A computed antibody against a HAMP domain-containing protein from Simiduia

The target is a HAMP domain-containing protein from the bacterium Simiduia, and the chain modelled here may be only one domain of it. HAMP domains are best known as signal relays in bacterial receptors.

Target sequence: MTHICISDAIEILEELVACLDDAYWEAGTIEDKDRFYNLIYAINRELSELSKLSVQDHNLAYERISLEFTQAKDRLNALKNSVDTQVLRSRTAQHLADCLVSMQQMLG

The binder is an antibody Fv, a heavy and a light variable domain, numbered here sequentially along each chain.

Starting design: VH: QVQLVESGGGLVKPGGSLRLSCAASGFTFSKYRMTWIRQAPGQGLEWVSYIERRSDDAYYADSVKGRFTISRDNAKNSLFLQMNSLRVEDTAVYYCARIQLLGALDVWGQGTTVTVSS VL: DIQMTQSPSSLSASVGDRVTITCRASQSVGYSLNWYQQKPGKAPKLLIYAIDNLQSGVPSRFSGSGSGTDFTLTISSLQPEDFATYYCQQFDGDFRWTFGQGTRLEIK

Modelled complex:
């Protein structure tokens, strides 16, 4: 497993939410907007659980807490393979792809 | 503390110009899209203009397009609205606001008043 | 352009009442439907984002619901500080923010 601490995980997840929000704005279909929103929701559930932890615990190793984020892993992995077809701008697609790689490395 | 502070409002005659400023603090300004919202006396909220994070894309309501220019200076944490060819119907309190997830406006300034009158 | 129509335009209620304010869009708006509170002489304050997500620091007596074109803001037990004007707002794919006309809530 990785040596990512809770503070590192928060940064990666916050950046991934921002990338997914950009993708939501640019999605060409209601189905893709719905997909991006549901992923944002799942990640925000995890961020909410992490925010309940004491700041002193932020040096501890990160482990997934929420069911919603754990269940979203396969959808996030699948998204990496199709991101170019779901958003209008190649810059947005590339940034989201990079954020997904960072998240995958964090989860091991 | 996250804060937005508008300035530059005042009284101006029709056809005149004004430049509004919005100073941001307490967050990484360059990571957020920003917007101007206005409210005429006794009226509801009206979107005016929005700018992307890197100042290369700006969008305008039809009522102000061609007359107003939104801009930002990320090094100075500042948002601007240049208002030209002002009309009486531009009279309003002007708010700057931070755009968050799904177009929600999560931080607002206190507003600055623009009065366009003969 | 999407038009947002709020109902009612104004209402009077007593402390402790359950209050419901509705917002109807002229066409489906997805998840980008947000609610704001504005007190006289003050800037609006975000209450609820993306239909039903409570903004940090907002009391749990506020809730949102709805889908498609019909959305509701509910205050479960009205407090003296809740007397204000409430706005719904959406963001459409043309990069436009559209607000409802507002609902003024007064103390009876």
């Amino acid at each position: 497993m990785t040596h990512i601490c809770i503070s590192d995980a928060i940064e990666i997840l916050e950046e991934l939410v921002a990338c997914l929000d950009d993708a939501y704005w640019e999605a060409g279909t209601i189905e893709d907007k719905d997909r991006f929103y549901n992923l944002i929701y799942a990640i925000n559930r995890e961020l909410s659980e992490l925010s309940k932890l004491s700041v002193q615990d932020h040096n501890l190793a990160y482990e997934r807490i929420s069911l919603e984020f754990t269940q979203a892993k396969d959808r996030l992995n699948a998204l990496k393979n199709s991101v170019d077809t779901q958003v209008l701008r190649s810059r947005t697609a590339q940034h989201l792809a990079d954020c997904l790689v960072s998240m995958q490395q964090m989860l091991g | 503390q996250v804060q937005l502070v508008e300035s530059g409002g005042g009284l101006v005659k029709p056809g005149g110009s004004l430049r509004l400023s919005c100073a941001a603090s307490g967050f990484t300004f360059s990571k957020y899209r920003m917007t101007w919202i206005r409210q005429a006396p006794g009226q509801g909220l009206e979107w005016v203009s929005y700018i992307e994070r890197r100042s290369d894309d700006a969008y305008y309501a039809d009522s102000v397009k061609g007359r107003f220019t939104i801009s930002r200076d990320n090094a100075k944490n500042s948002l601007f609205l240049q208002m030209n060819s002002l009309r009486v119907e531009d009279t309003a309190v002007y708010y700057c606001a931070r755009i968050q997830l799904l177009g929600a406006l999560d931080v607002w300034g206190q507003g600055t008043t623009v009065t366009v009158s003969s | 352009d999407i038009q947002m129509t709020q109902s009612p335009s104004s209402l009077s209620a007593s402390v402790g009442d359950r209050v419901t304010i509705t917002c109807r869009a002229s066409q489906s708006v997805g998840y980008s439907l947000n609610w704001y509170q504005q007190k006289p002489g003050k800037a609006p304050k975000l209450l609820i984002y993306a239909i039903d997500n409570l903004q940090s620091g907002v009391p749990s007596r506020f809730s949102g619901s709805g889908s498609g074109t019909d959305f509701t803001l509910t205050i479960s037990s009205l407090q003296p500080e809740d007397f204000a004007t409430y706005y719904c707002q959406q963001f459409d794919g043309d990069f436009r923010w559209t607000f409802g006309q507002g609902t003024r809530l007064e103390i009876k």

The site is mostly helical. Trp25 offers a broad aromatic surface, with Asp21, Asp22 and Tyr24 close by in sequence. Val17, Tyr37 and Ile40 add greasy surface, Asp34 adds negative charge, and Arg89 and Arg91 add positive charge. Every structure and every binding outcome described here is computed, not measured.

In the starting model, heavy Arg33 in CDR-H1 and heavy Arg53 in CDR-H2 form salt bridges with target Asp22, and heavy Asp57 pairs with target Arg89. Heavy Arg54 sits uneasily near target Arg91, a like charge. Target Trp25 is surrounded by heavy Arg33, Tyr50 and Ile99 and by light Phe91, Phe95 and Trp97. In CDR-H3, heavy Leu101 lies against target Val17 and Asp21, while heavy Leu102 reaches Tyr24 and Tyr37. Light Tyr31, in CDR-L1, hydrogen-bonds to target Asp34, and light Ala50 and Asn53 in CDR-L2 touch Tyr37. Each variant below is built on the best design so far, which at first is this one.

The first variant carries heavy R33Y and heavy L101H, and it scores below the starting design. Tyr33 keeps its contact with target Trp25 but has only a hydrogen bond to Asp22 where arginine had a salt bridge. His101 still lies against Val17 and Asp21. Light Phe95 and Trp97 lose their hold on Trp25. Losing the charge pair with Asp22 probably hurts, though the two replacements can't be separated.

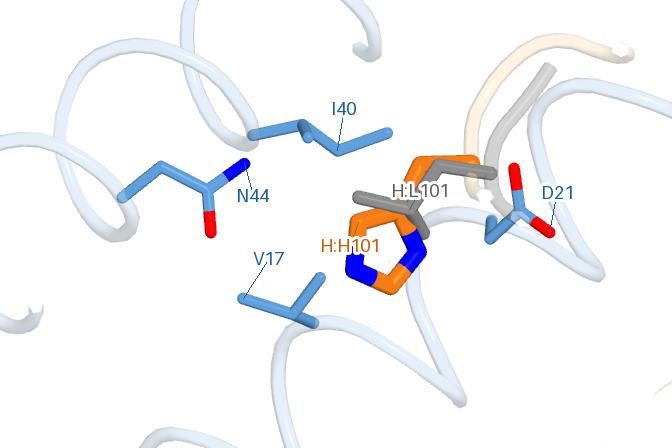
Close-up of heavy L101H, with the old side chain in gray, the new one in orange and target Val17, Asp21, Ile40 and Asn44 in blue. Throughout, dashed lines are the polar contacts of just the one model drawn; the text follows the consensus of the predictions, so the two can differ.

Next come light F91H and light F95N, both in CDR-L3, and this variant comes out ahead in the prediction. It becomes the best design so far. His91 still stacks against target Trp25, while Asn95 only grazes it. Perhaps Trp25 has enough aromatic and greasy neighbors already, so that two smaller, more polar side chains cost little there.

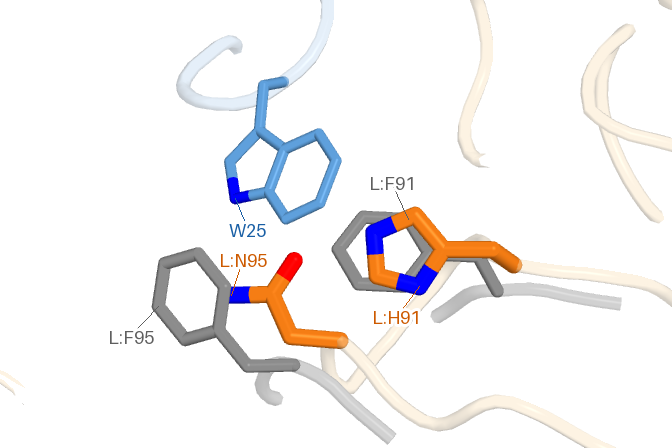
Close-up of light F91H and light F95N beside target Trp25.

Heavy Y50V and heavy R54E, both in CDR-H2, are tried together and come out behind. Tyr50 had covered target Trp25, and Val50 touches nothing steadily. Glu54 removes the like charge near Arg91 but finds no partner of its own. Heavy Arg33 also loses both Asp22 and Trp25, and light Trp97 leaves Trp25, which light Ser32 now touches. The smaller, non-aromatic valine is likely a poor match for a tryptophan.

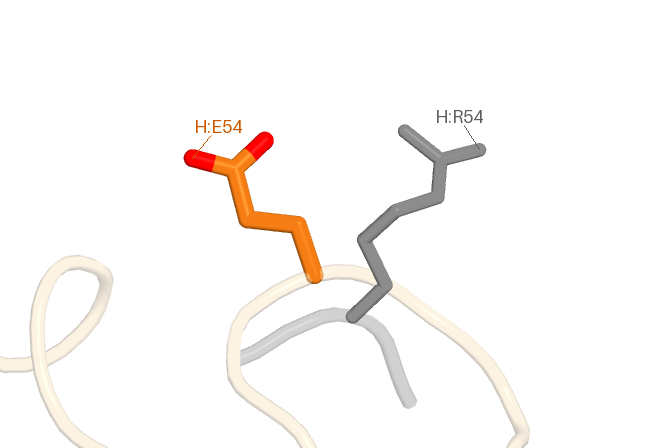
Close-up of heavy R54E, with the old binder laid onto the new pose and no target residue close enough to be drawn.

Another variant pairs heavy R33Y with light H91Y, and it scores far below the best design so far. Tyr33 again replaces the salt bridge to target Asp22 with a hydrogen bond, and this time it loses Trp25 too. Tyr91 stays on Trp25. Heavy Glu52 gains salt bridges with Arg89 and Arg91, and heavy Asp57 gains one with Arg89. These new charge pairs evidently don't make up the loss in the prediction, and the contacts alone don't explain its size.

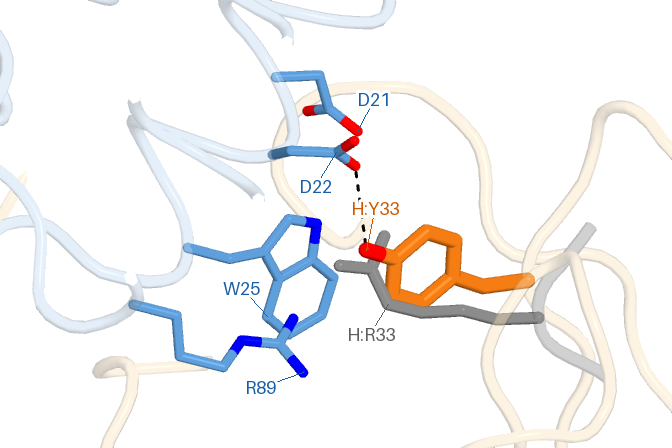
Close-up of heavy R33Y with target Asp21, Asp22, Trp25 and Arg89.

With heavy R53N and heavy L102Y, the prediction again falls behind. Arg53 had a salt bridge with target Asp22, and the uncharged Asn53 has no steady contact. Leu102 had made a backbone hydrogen bond to Asp21 and packed against Tyr24 and Ile40; Tyr102 rests on Tyr24 and Tyr37 instead. The whole binder shifts, and heavy Arg54 picks up salt bridges with Glu15 and Asp22 while heavy Asp57 pairs with Arg91. The loss of Arg53's charge may matter, but the shift blurs any single cause.

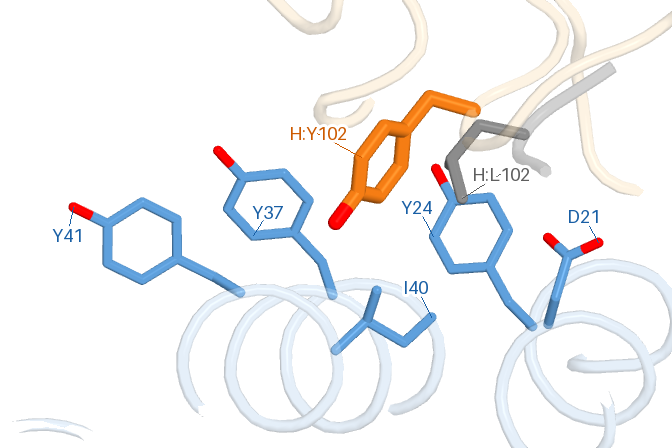
Close-up of heavy L102Y with target Asp21, Tyr24, Tyr37, Ile40 and Tyr41.

Four replacements follow at once, heavy R54Q, heavy L101V, light Y31V and light S32Y, and the variant scores below the best design so far. Gln54 touches nothing steadily, and Val101 keeps Leu101's contacts with target Val17, Asp21 and Ile40. Val31 retains only Tyr37, giving up the hydrogen bonds Tyr31 made to Tyr24 and Asp34. Its neighbor Tyr32 takes over Asp34 and also touches Tyr24, Lys33 and Tyr37, while light Asn95 now packs against Trp25. With so much exchanged, the contacts don't say why it falls behind.

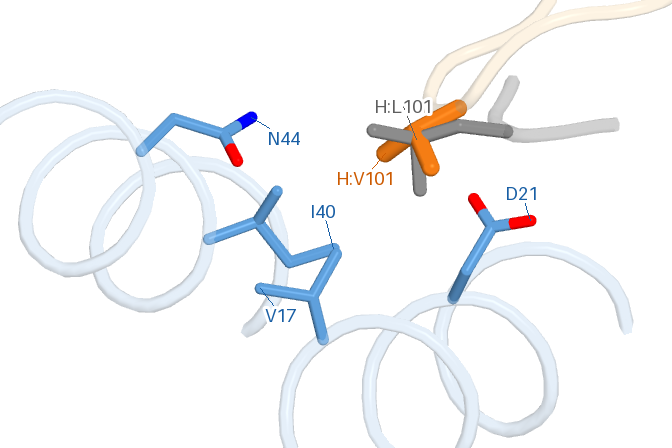
Close-up of heavy L101V with target Val17, Asp21, Ile40 and Asn44.

Heavy Y50F, heavy I99L, light S32Y and light N95G make up another group of four, and the result is far behind. Phe50 stays on target Trp25, but Leu99 loses the contact Ile99 had there. Tyr32 gains Asp21, by hydrogen bond and packing, and also packs against Tyr24; Gly95 still only grazes Trp25. The binder shifts, pulling heavy Arg33 off Trp25 and heavy Leu102 off Tyr24. Weaker cover of Trp25 probably contributes, but no one replacement can be blamed.

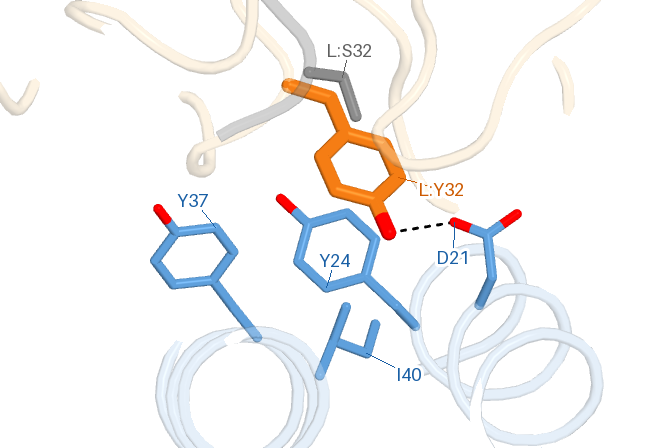
Close-up of light S32Y with target Asp21, Tyr24, Tyr37 and Ile40.

Heavy L102G and light Y31L come next, and together they come out ahead, giving a new best design so far. Gly102 has no side chain to pack, yet its backbone hydrogen-bonds to target Tyr24. Leu31 loses tyrosine's polar group but packs against Asp34, Tyr37 and Asn38, with a backbone hydrogen bond to Asp34. The binder moves, and heavy Leu101 gains a backbone hydrogen bond to Tyr37, while light Ser32 and His91 each gain a hydrogen bond to Tyr24. The smaller side chains may allow this closer polar fit, though the credit belongs to the pair.

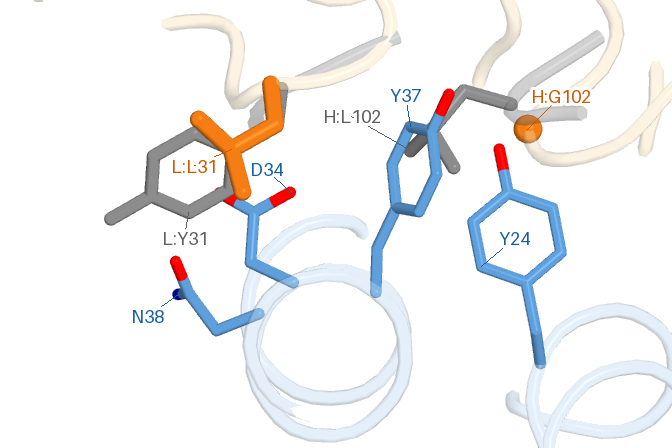
Close-up of light Y31L and heavy L102G, with the old binder laid onto the new pose and target Tyr24, Asp34, Tyr37 and Asn38 drawn.

The variant with heavy R33I and light G93T scores below that design. Arg33 now bridges both target Asp21 and Asp22, and Ile33 keeps only the packing on Trp25. Heavy Arg53 picks up Asp21, and Thr93 in CDR-L3 packs against Gly28, Thr29 and Lys33, where Gly93 made only light contact. Heavy Leu101 loses its backbone hydrogen bond to Tyr37. A greasy side chain can't answer two aspartates, which is a likely part of the loss.

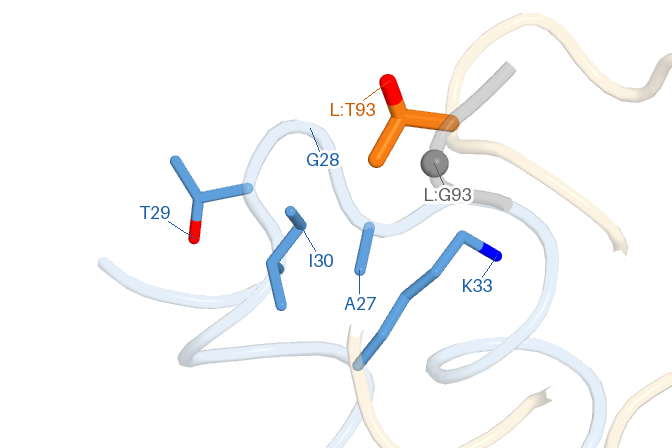
Close-up of light G93T with target Ala27, Gly28, Thr29, Ile30 and Lys33.

Heavy G102R and light V29P are then combined, and the prediction drops far behind. Arg102 keeps the backbone hydrogen bond to target Tyr24 and adds a salt bridge with Asp34 and packing on Tyr37. Pro29, like Val29, stays only near Ile30. Meanwhile heavy Leu101 leaves Val17 and Asp21 and loses its backbone hydrogen bond to Tyr37, though it now packs there. The bulk of arginine may disturb its neighbor more than the new salt bridge repays.

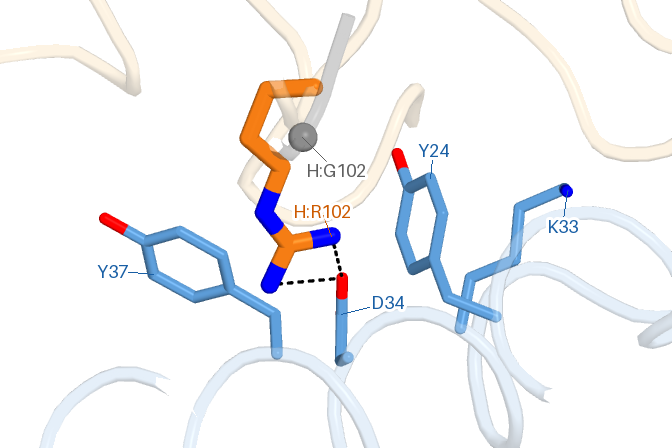
Close-up of heavy G102R with target Tyr24, Lys33, Asp34 and Tyr37.

In the next variant, heavy R53K, light S32R, light A50Y and light H91W go in together, and it too scores far below. Lys53 preserves the salt bridge with target Asp22, and Tyr50 still packs on Tyr37. Arg32 gains a salt bridge with Asp34 and packs on Ile30, but gives up Ser32's hydrogen bond to Tyr24. Trp91 covers Tyr24 and Trp25 without His91's hydrogen bond to Tyr24. Light Asn95 loses its hydrogen bond to the backbone of Trp25, and the backbone bonds from heavy Leu101 and light Leu31 go as well, though light Gly93 gains one to Lys33. Three larger side chains in the light chain may be crowding out these polar contacts.

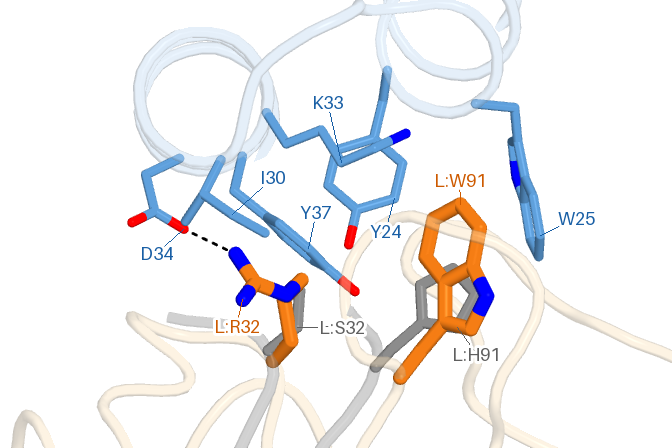
Close-up of light H91W and light S32R with target Tyr24, Trp25, Ile30, Lys33, Asp34 and Tyr37.

Heavy R33Q, heavy G103D, light G30F and light L31D are the replacements in a variant that also lands far behind. The model no longer settles on a trustworthy placement, so its contacts can't be compared. What is at stake is clearer: Arg33 had bridged target Asp21 and Asp22, and Leu31 had packed on Asp34, Tyr37 and Asn38, while both glycines had only light contact. Removing a positive charge near two aspartates and adding a negative one near Asp34 both look unfavorable, but this is only an inference.

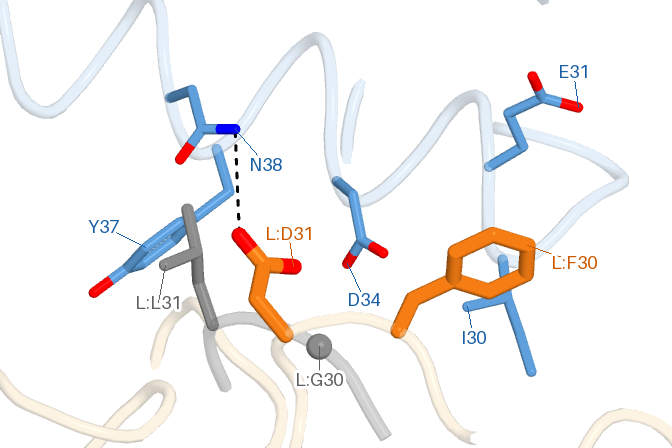
Close-up of light L31D and light G30F with target Ile30, Glu31, Asp34, Tyr37 and Asn38.

Light S28G and light L31S, both in CDR-L1, leave the prediction about level, and the best design so far stays as it is. Gly28, like Ser28, only brushes target Ile30. Ser31 keeps the backbone hydrogen bond to Asp34 and the packing on Tyr37, and its side chain adds hydrogen bonds to Asp34 and Asn38. Small polar contacts seem to offset the greasy surface lost with leucine.

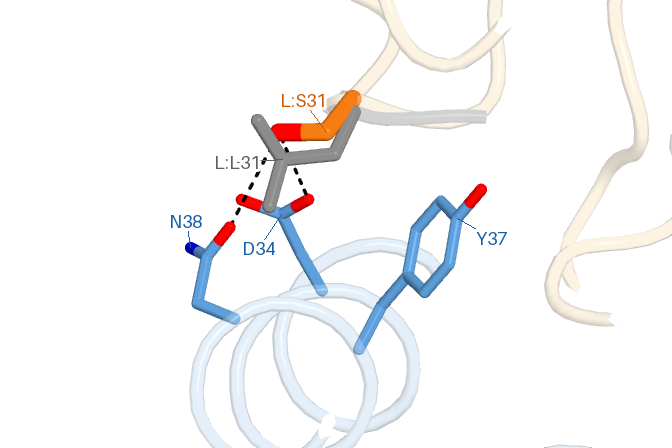
Close-up of light L31S with target Asp34, Tyr37 and Asn38.

Heavy A58I, heavy L101Y, light G93A and light D94S are made together, and this variant comes out ahead, so all four are carried forward. Tyr101 holds target Val17 and Asp21 and extends its packing to Tyr37 and Ile40. The backbone hydrogen bonds from heavy residues 101 and 102 to Tyr37 and Tyr24 are lost. Ala93 packs on Thr29, while positions 58 and 94 have no steady target contact before or after. The broader surface of Tyr101 is a plausible source of the gain, but nothing isolates it.

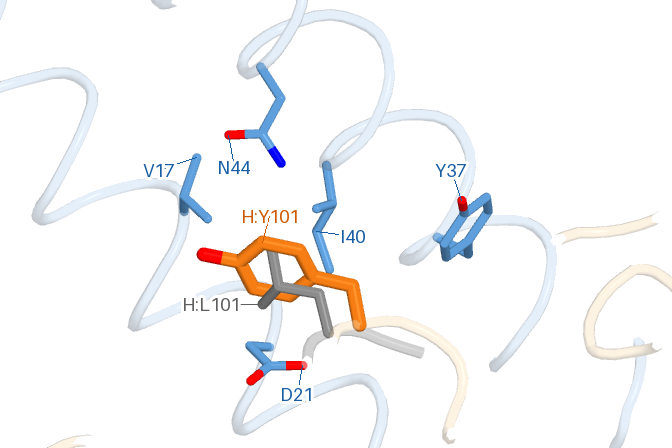
Close-up of heavy L101Y with target Val17, Asp21, Tyr37, Ile40 and Asn44.

A variant with heavy G103R and light L31D scores far below this new best. Arg103 packs on target Tyr24, which Gly103 barely met. Asp31 keeps the backbone hydrogen bond to Asp34 but places a negative side chain close to that negative residue, and it no longer packs on Tyr37. Light Ser32 also loses its hydrogen bond to Tyr24. Repulsion between the two aspartates probably contributes, with Arg103's share unknown.

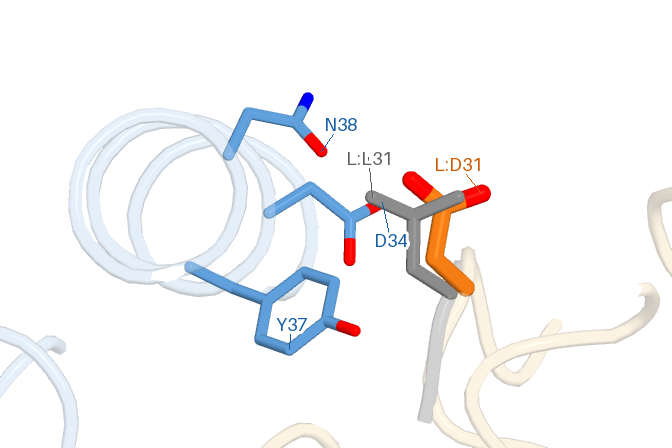
Close-up of light L31D with target Asp34, Tyr37 and Asn38.

Heavy Q100E and light D52N come out about even with the best design so far, which is kept. Neither position, in CDR-H3 or CDR-L2, has a steady target contact before or after. That fits the flat result, since a change of charge there has no close partner to gain or lose.

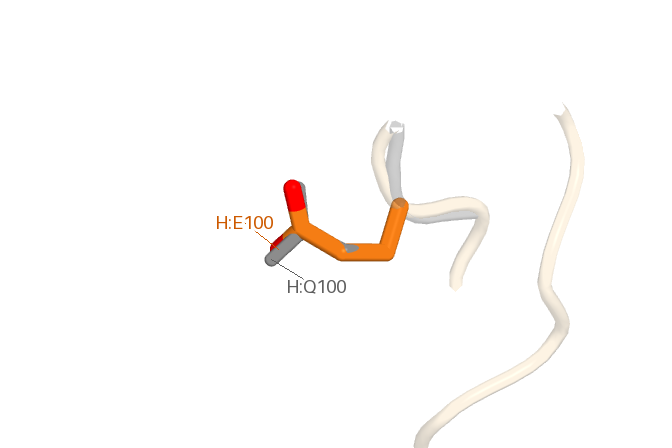
Close-up of heavy Q100E, with no target residue close enough to be drawn.

The overall best is therefore the design that took in heavy A58I, L101Y and L102G and light Y31L, F91H, G93A, D94S and F95N. It is predicted to be far better than the start, with a confident modelled interface.

Final design: VH: QVQLVESGGGLVKPGGSLRLSCAASGFTFSKYRMTWIRQAPGQGLEWVSYIERRSDDIYYADSVKGRFTISRDNAKNSLFLQMNSLRVEDTAVYYCARIQYGGALDVWGQGTTVTVSS VL: DIQMTQSPSSLSASVGDRVTITCRASQSVGLSLNWYQQKPGKAPKLLIYAIDNLQSGVPSRFSGSGSGTDFTLTISSLQPEDFATYYCQQHDASNRWTFGQGTRLEIK

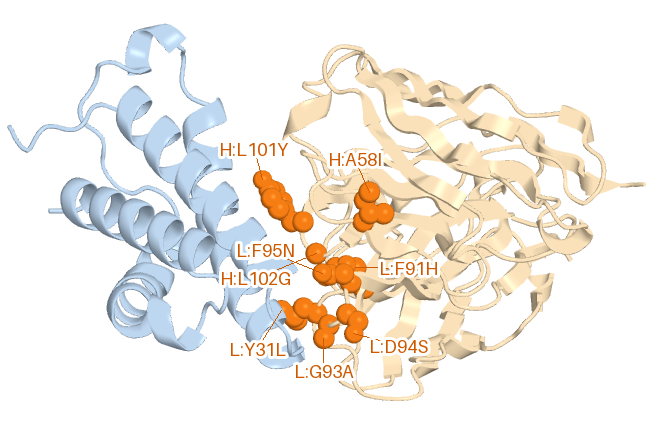
The whole final complex, with the target in pale blue, the binder in pale orange and the side chains that differ from the start as orange spheres.

What the predictions favor at this target is, first, positive charge facing Asp21 and Asp22. Heavy Arg33 supplies it, and every variant that replaces it with tyrosine, isoleucine or glutamine falls behind, always alongside another change. Heavy Arg53 also pairs with Asp22; asparagine loses that bridge, while lysine keeps it in a variant that still fails, so charge alone may not be enough.

Trp25 wants packing from several sides. Heavy Tyr50 and Ile99 and light Trp97 provide it, and light His91 and Asn95 add polar contacts nearby. Larger aromatics at light 91 appear only in variants that fall far behind, though never alone.

Around Val17, Tyr37 and Ile40, a broad side chain at heavy 101 looks useful, with tyrosine in the best design. Next to it, heavy 102 seems to suit glycine, since both tyrosine and arginine there appear in losing variants. Near Asp34, light 31 accepts leucine or serine about equally, but aspartate is best avoided. Light Ser32 is worth keeping small for its hydrogen bond to Tyr24, as tyrosine and arginine there never come out ahead. Most of these replacements were tested in company, so each lesson is a lean rather than a proof.